Mutations in a nanobody directed at competence protein ComFB

A tyrosine was the only aromatic residue in the largely helical site studied here, on competence protein ComFB from Bacillaceae. The binder was a nanobody, numbered sequentially along its chain. All structures and binding outcomes were computed, and no experimental measurement stood behind them.

Target sequence: MIVNAMERIMKDLLDEYQNRLQLTCTCNECLDDILALTLNKTEPRYVTKEEKIMFIKAEFVDKQEMTSLLVKLAECAKIVSDRPLCQKQQKRNDSNHLSYL

Starting nanobody: DVQLVESGGGLVQPGGSLRLSCAASGRTFSIYAMGWFRQAPGKAREFVVAISRNGSTNDAVSLEGRFTISRDNAKNTVYLQINSLRPEDTAVYYCASVLDILVDDITDESNYNYWGQGTLVTVSS

Predicted complex (target, then binder):
Amino acid sequence: MIVNAMERIMKDLLDEYQNRLQLTCTCNECLDDILALTLNKTEPRYVTKEEKIMFIKAEFVDKQEMTSLLVKLAECAKIVSDRPLCQKQQKRNDSNHLSYL
Amino acid sequence: DVQLVESGGGLVQPGGSLRLSCAASGRTFSIYAMGWFRQAPGKAREFVVAISRNGSTNDAVSLEGRFTISRDNAKNTVYLQINSLRPEDTAVYYCASVLDILVDDITDESNYNYWGQGTLVTVSS
Repeated sequence: MIVNAMERIMKDLLDEYQNRLQLTCTCNECLDDILALTLNKTEPRYVTKEEKIMFIKAEFVDKQEMTSLLVKLAECAKIVSDRPLCQKQQKRNDSNHLSYL
Repeated sequence: DVQLVESGGGLVQPGGSLRLSCAASGRTFSIYAMGWFRQAPGKAREFVVAISRNGSTNDAVSLEGRFTISRDNAKNTVYLQINSLRPEDTAVYYCASVLDILVDDITDESNYNYWGQGTLVTVSS
């Protein structure tokens, strides 16, 4: 079996920076939307065992590489925060069945 | 990547005013903190004023409030209003940006990742 290491890495970054991202909604649906949008803008890094994720994480000790990930995360967080599509927020937007994609 | 282009520099007389503009590329301008720095001939570049993504500003105390920053996120532009110009204000003025969530000292130029080419302001003596 294979795993995309970037799923864990981006989830950890979202959790770490959540309070600094100025999110308008922090429900699981919105957090998952942010993560999905961010991952779709990120080159996947597949490994065959979960313990190998740490090898991929080591690449992001470099400040420029880490900053690139955080820019993508912040951009996607802004997209979701401007127009949340979660169930809680969908009652206010019933006339639109929009997707971020 | 953010690209920054300053404009509005020129020759002015002492006591005059100028408004500098910094146009930024990209729809995500609103996630960046923006700053203005200046470099006079023969001197180190120094901090002038900055604005966070939420609109909070920080200005150099030595400039006595003569420099006011503002941002227009709809136009991807940051402005520097300079009033009561003095000959010592003669410098190249630079616009800079940094991802807001990364900055702990908005006045420190080493935190800024993206820089414009600069615009020259000359105050006649």

At the start, the binder's CDR1 loop met the target at Ala74 and Glu75, and CDR2 reached Gln22. CDR3 lay across the target's Tyr17, Arg20, Leu21, Thr67, Leu70 and Val71. Each mutant was built on and compared with the best design so far, called the reference. Mutated positions below always belong to the binder.

The first mutant had valine in place of Ile31, a CDR1 residue resting against the target's Ala74 and Glu75. This variant was predicted to bind far worse. It could not be placed reliably on the target. Valine is one carbon shorter and may have reached too little of the helix.

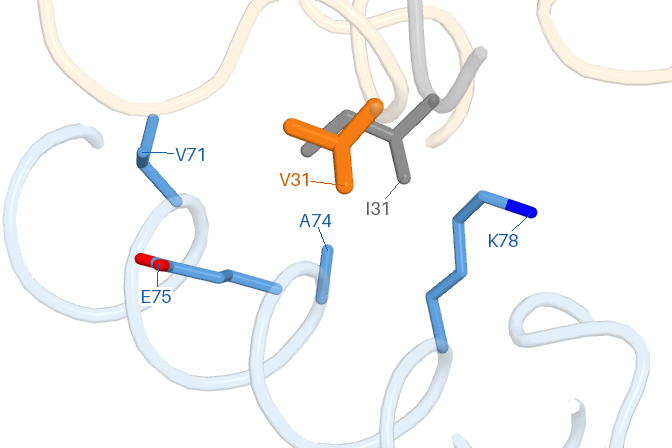
Valine in place of Ile31 near the target's Val71, Ala74, Glu75 and Lys78, with the old side chain gray, the new one orange and target residues blue. Dashes in these pictures mark polar contacts in a single prediction; some don't hold up in repeat predictions, and the text doesn't count them.

The next had proline in place of Asn113, a CDR3 residue that grazed the target's Thr67. With proline installed, the binder was computed to be far inferior, and no dependable complex emerged. So faint a contact hardly explained this, but proline restricts the backbone and may have distorted the loop.

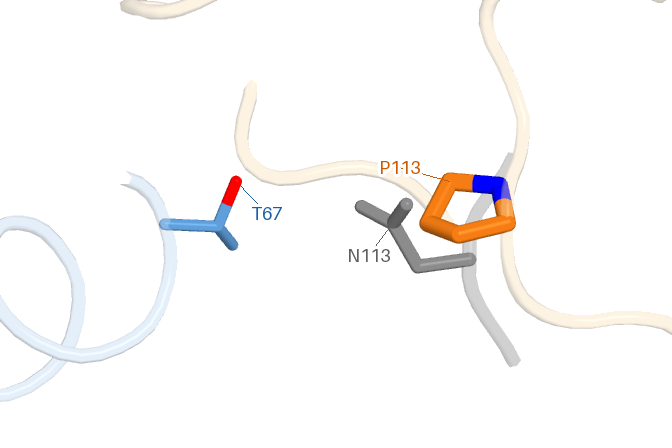
Proline in place of Asn113, near the target's Thr67.

Leucine was then tried in place of Ile101 in CDR3. The isoleucine lay against the target's Tyr17, Arg20 and Leu21, and its backbone hydrogen-bonded to Arg20. The mutant was a predicted improvement and became the reference. Leucine kept the Tyr17 and Arg20 interactions and exchanged Leu21 for Leu70. Branching farther from the backbone may have let the same nonpolar volume fit better.

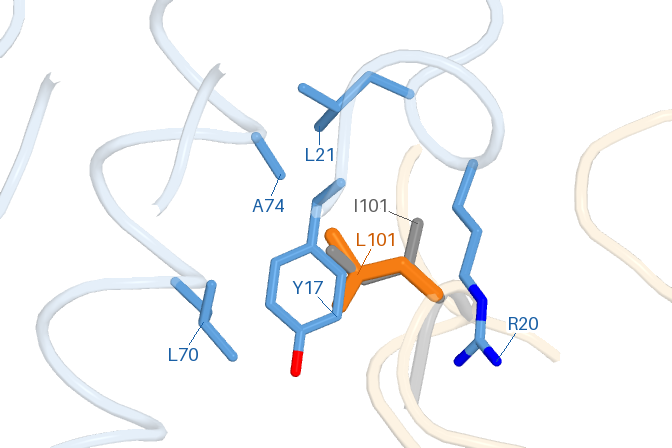
Leucine in place of Ile101, with the target's Tyr17, Arg20, Leu21 and Leu70.

A double mutant carried lysine in place of Arg53 in CDR2 and phenylalanine in place of Leu102 in CDR3. The old residues touched the target's Gln22 and Thr67, respectively. Relative to the reference, predicted binding was far weaker, and the binder's position was uncertain. Lysine has fewer hydrogen-bonding options than arginine, and the ring may have been too bulky, but the effects could not be separated.

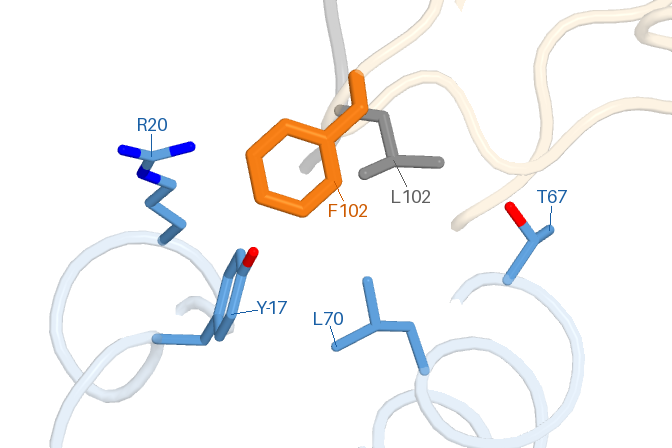
Phenylalanine in place of Leu102, with the target's Tyr17, Arg20, Thr67 and Leu70.

Phenylalanine was next put in place of both Tyr32 in CDR1 and Leu101. Tyr32 brushed the target's Val71, while Leu101 met Tyr17, Arg20 and Leu70. With these mutations, the modelled association seemed to deteriorate. Phe32 settled against Val71, Phe101 contacted Tyr17, Arg20, Leu21 and Ala74, and the binder's Leu102 reached Tyr17. However, the backbone hydrogen bond to Arg20 disappeared. That loss may have outweighed the added packing, although neither mutation was tested alone.

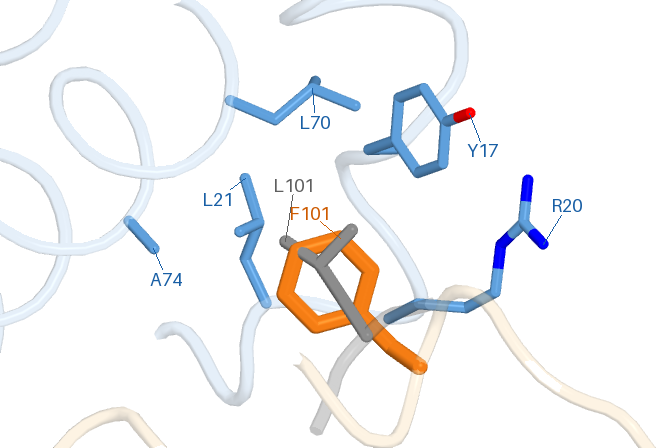
Phenylalanine in place of Leu101, with the target's Tyr17, Arg20, Leu21, Leu70 and Ala74.

Another mutant had isoleucine in place of Asn54, a CDR2 residue only just in reach of the target's Gln22. This variant was expected to bind much more weakly, and no trustworthy arrangement was found. The contacts did not explain why, though the loop may have needed asparagine to hold its shape.

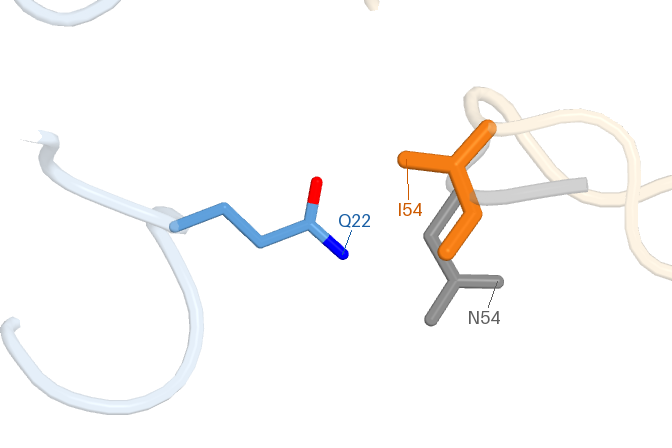
Isoleucine in place of Asn54, near the target's Gln22.

Two CDR1 mutations followed, serine in place of Thr28 and phenylalanine in place of Ile31. In the reference, Thr28 lay against the target's Glu75, and Ile31 against Ala74 and Lys78. With both installed, the binder was predicted to be superior, and it became the reference. Ser28 hydrogen-bonded to Glu75, and Phe31 spanned Ala74, Glu75 and Lys78. Elsewhere, the binder's Asp1 formed a hydrogen bond with Gln64, Leu99 reached Thr67, and Leu102 reached Tyr17. A broad ring plausibly suited the small alanine and the carbon stems of its charged neighbors, but this comparison could not apportion the credit.

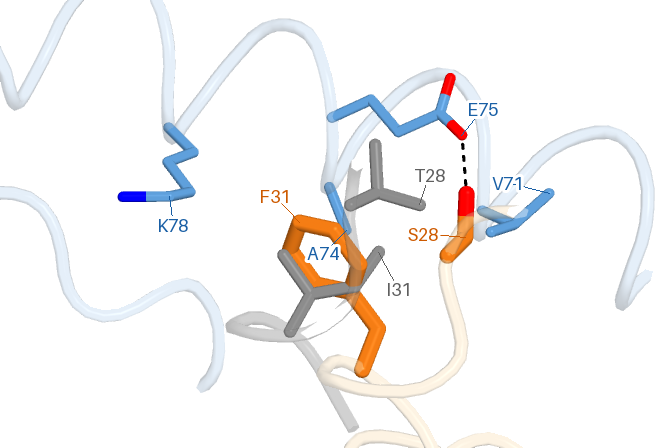
Serine in place of Thr28 and phenylalanine in place of Ile31, with the target's Val71, Ala74, Glu75 and Lys78.

The next mutant combined glycine in place of Arg53 with phenylalanine in place of Leu99 in CDR3. Arg53 skimmed the target's Leu21, Gln22 and Lys78, whereas Leu99 sat against Thr67, Leu70 and Val71. The computed result was a large regression from the reference, with no reliable binding position. Glycine may have loosened CDR2, or the ring may have crowded the target helix.

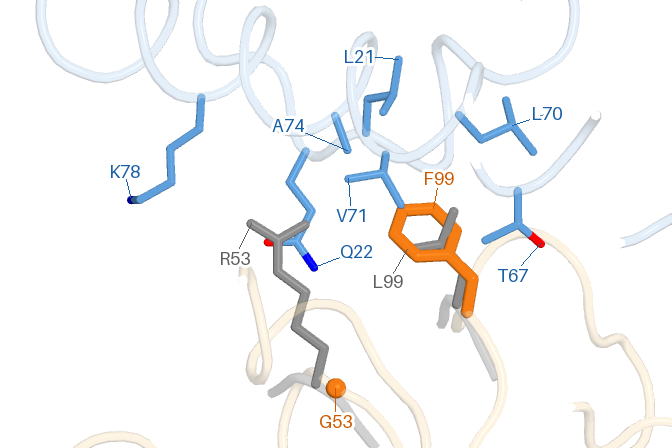
Glycine in place of Arg53 and phenylalanine in place of Leu99, with the target's Leu21, Gln22, Thr67, Leu70, Val71 and Lys78.

Lysine was tried in place of Leu102, which lay against the target's Tyr17 and Leu70. Relative to the reference, this mutant was predicted to bind far worse. Lysine kept Leu70 but lost Tyr17. A positive charge was probably ill suited to this nonpolar patch, particularly with the target's Arg20 nearby.

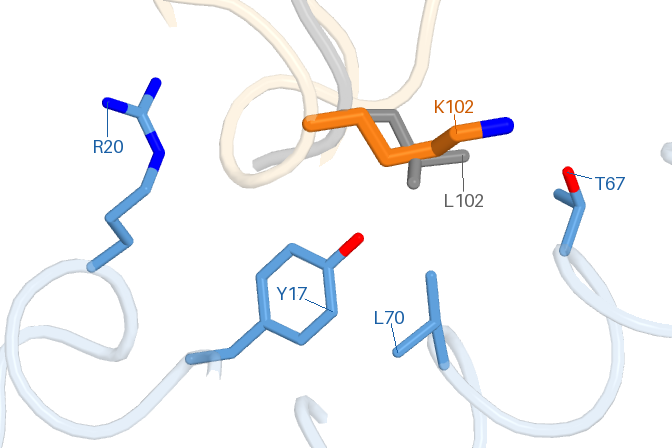
Lysine in place of Leu102, with the target's Tyr17, Arg20, Thr67 and Leu70.

Methionine was then put in place of Leu99, the residue covering the target's Thr67, Leu70 and Val71. With this mutation, the modelled association seemed to weaken sharply. Methionine touched the same residues, and the binder's Tyr32 gained Val71, while Leu102 lost Tyr17 and picked up Thr67. These modest shifts did not fully explain the drop, but a flexible, unbranched chain may have fitted less snugly.

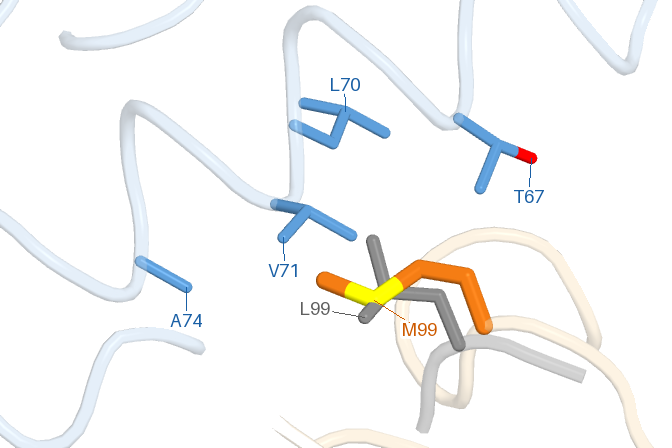
Methionine in place of Leu99, with the target's Thr67, Leu70, Val71 and Ala74.

A CDR3 double mutant had alanine in place of Ser110 and glycine in place of Tyr114. Ser110 lightly touched the target's Lys63, as Tyr114 did Gln64 and Thr67. This variant was predicted to bind about as well as the reference, which was retained. Ala110 still grazed Lys63, and Gly114 made no lasting contact. The binder's Leu102 gained Thr67, and Asp1 lost its bond to Gln64. Both mutated side chains appeared peripheral in this design.

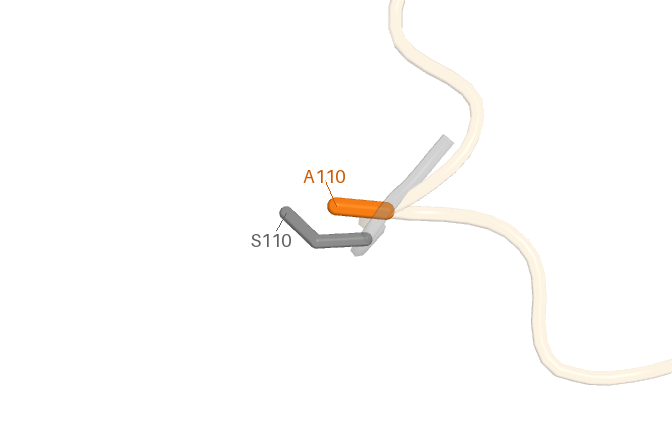
Alanine in place of Ser110, with no target residue close enough to be drawn.

Glycine was next tried in place of Ser110, with its marginal contact to the target's Lys63. With glycine installed, the binder was computed to be roughly equivalent, and the reference stood. The faint contact persisted, suggesting that the serine hydroxyl contributed little.

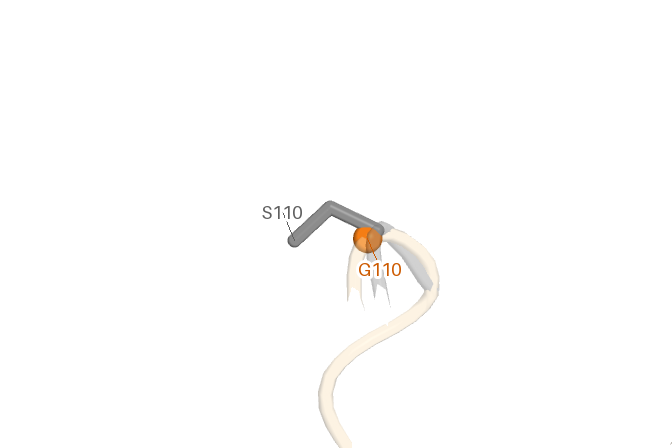
Glycine in place of Ser110, with no target residue near enough to be shown.

Another mutant carried glutamine in place of Leu99, which rested on the target's Thr67, Leu70 and Val71. It marked a large predicted regression and could not be positioned with confidence. A polar amide probably found few hydrogen-bond partners on this mostly nonpolar surface.

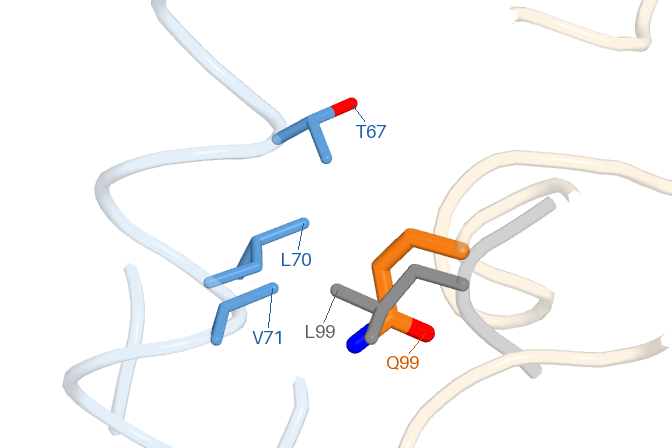
Glutamine in place of Leu99, with the target's Thr67, Leu70 and Val71.

Tryptophan was put in place of Asn113, which by now lay against the target's Lys63 and hydrogen-bonded to Thr67. Relative to the reference, predicted binding was far stronger, and the mutant became the new reference. Tryptophan gave up the hydrogen bond and covered Lys63 and Met66. The binder's Asp1 exchanged its bond to Gln64 for packing, the Val2 backbone hydrogen-bonded to Gln64, and Arg27 reached Val71. The large ring probably buried the methionine and the lysine's carbon chain as asparagine could not.

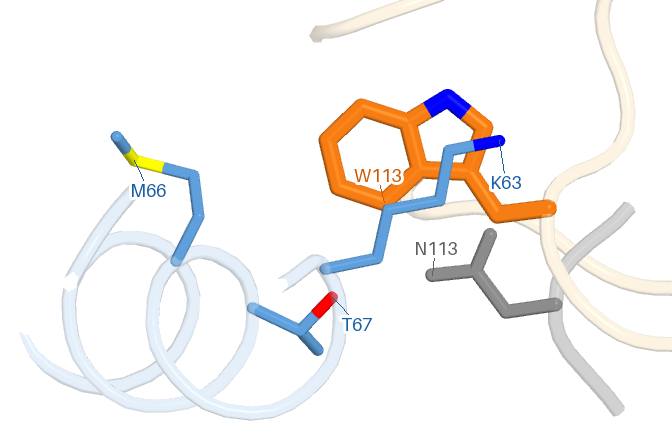
Tryptophan in place of Asn113, with the target's Lys63, Met66 and Thr67.

Asparagine was then tried in place of Leu102, which contacted the target's Tyr17 and Leu70. With this mutation, the computed association seemed to deteriorate greatly. Asn102 met only Arg20. The binder also lost Leu99's contact with Thr67, along with Leu101's backbone hydrogen bond and Asp104's salt bridge, both to Arg20. As with lysine, a polar residue here appeared unable to hold the loop on the nonpolar patch.

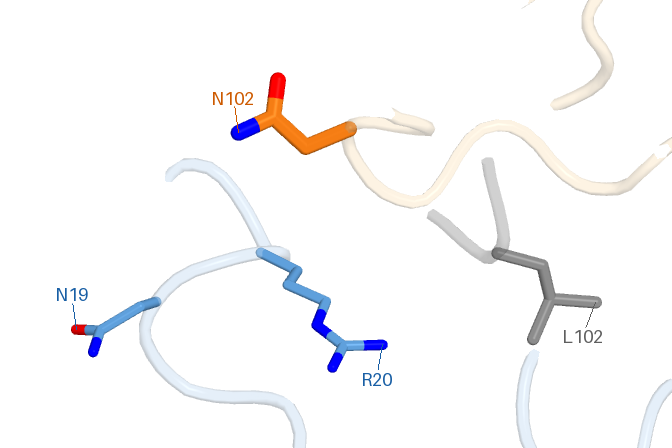
Asparagine in place of Leu102 near the target's Asn19 and Arg20, with the old binder laid onto the new pose.

The next mutant had isoleucine in place of Phe31 and histidine in place of Tyr114. Phe31 covered the target's Ala74, Glu75 and Lys78. Tyr114 now lay against Lys63, Gln64 and Thr67, hydrogen-bonding to Thr67 and to the backbone of the other two. This variant was predicted to bind far worse. Ile31 lost Glu75, and His114 made no stable contact. The binder's Asp1 and Val2 left Gln64 and Arg27 left Val71, although Arg53 gained packing and a hydrogen bond with Gln22. Either smaller side chain could have been responsible.

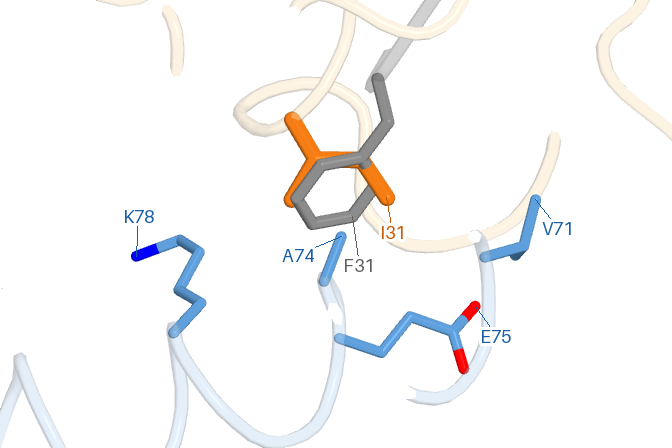
Isoleucine in place of Phe31, with the target's Val71, Ala74, Glu75 and Lys78.

Tyrosine was tried in place of Leu99, still seated on the target's Thr67, Leu70 and Val71. With tyrosine installed, the binder was expected to be markedly inferior, and no credible complex was obtained. Together with the other mutations here, this suggested a space fitted closely to leucine in both shape and nonpolar character.

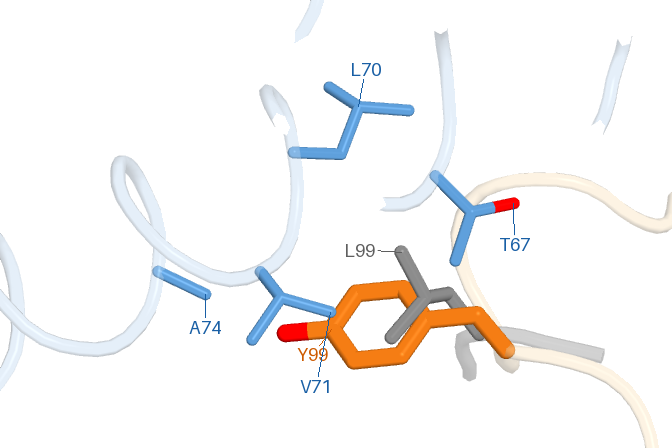
Tyrosine in place of Leu99, with the target's Thr67, Leu70, Val71 and Ala74.

A further mutant paired alanine in place of Leu101 with phenylalanine in place of Leu102. Both leucines touched the target's Tyr17, with Leu101 also engaging Arg20 and Leu102 meeting Leu70. The prediction was a steep regression from the reference, and the binder's placement was unresolved. Alanine may have left a gap, or phenylalanine may have crowded the patch, but neither was isolated.

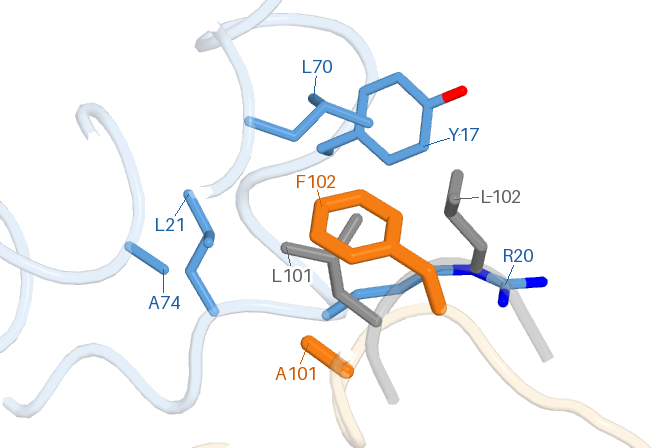
Alanine in place of Leu101 and phenylalanine in place of Leu102, with the target's Tyr17, Arg20, Leu21, Leu70 and Ala74.

Isoleucine was also tested alone in place of Phe31, the ring over the target's Ala74, Glu75 and Lys78. Relative to the reference, modelled binding was far weaker. Isoleucine touched the same residues, and the binder's Arg53 gained Gln22, but Asp1 and Val2 again lost Gln64, and Arg27 lost Val71. The ring therefore seemed to help seat the wider interface. This mutation sufficed for a large loss, leaving the effect of histidine at 114 unknown.

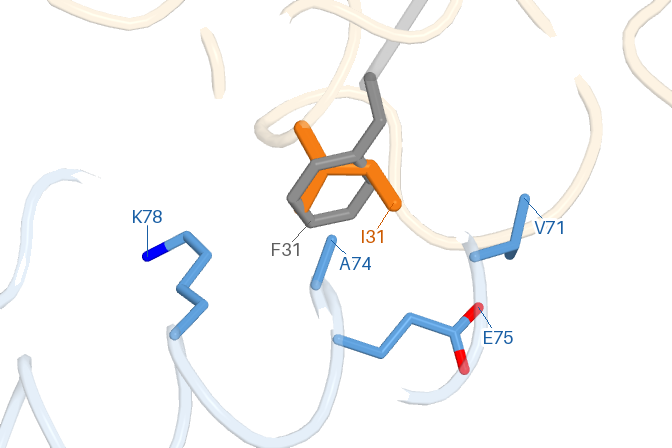
Isoleucine in place of Phe31, shown against the target's Val71, Ala74, Glu75 and Lys78.

The best design overall was the Trp113 mutant, which also carried Ser28, Phe31 and Leu101. It was predicted to bind far better than the starting nanobody, with a confidently modelled interface.

Final nanobody: DVQLVESGGGLVQPGGSLRLSCAASGRSFSFYAMGWFRQAPGKAREFVVAISRNGSTNDAVSLEGRFTISRDNAKNTVYLQINSLRPEDTAVYYCASVLDLLVDDITDESNYWYWGQGTLVTVSS

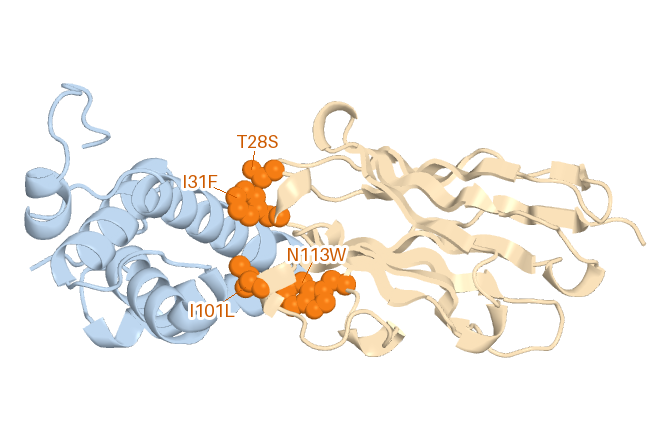
The whole final complex, with the target pale blue, the binder pale orange and side chains that differ from the start as orange spheres.

The predictions favored a core of leucines flanked by large aromatic residues. Binder position 99 called for leucine against the target's Thr67, Leu70 and Val71. Leucine was also preferred at 101, against Tyr17 and Arg20, and at 102, against Tyr17 and Leu70. Phenylalanine at 31 suited Ala74, Glu75 and Lys78, and tryptophan at 113 suited Lys63 and Met66.

Polar contacts surrounded this core. The binder's Leu101 backbone and Asp104 engaged the target's Arg20, Arg27 and Ser28 engaged Glu75, and Tyr114 bonded to the stretch from Lys63 to Thr67. Their individual contributions were not established, nor was any cost of Arg27 lying near the target's like-charged Lys41. Position 110 tolerated small residues.

The predictions argued against methionine, glutamine or tyrosine at binder position 99, lysine or asparagine at 102, smaller aliphatic residues at 31, isoleucine at 54 and proline at 113. Phenylalanine at 99, 101 or 102 and changes to Arg53 also fared poorly, but were seen only in double mutants. Overall, the modelled site favored aromatic bulk on its flanks and compact, branched, nonpolar side chains at its center.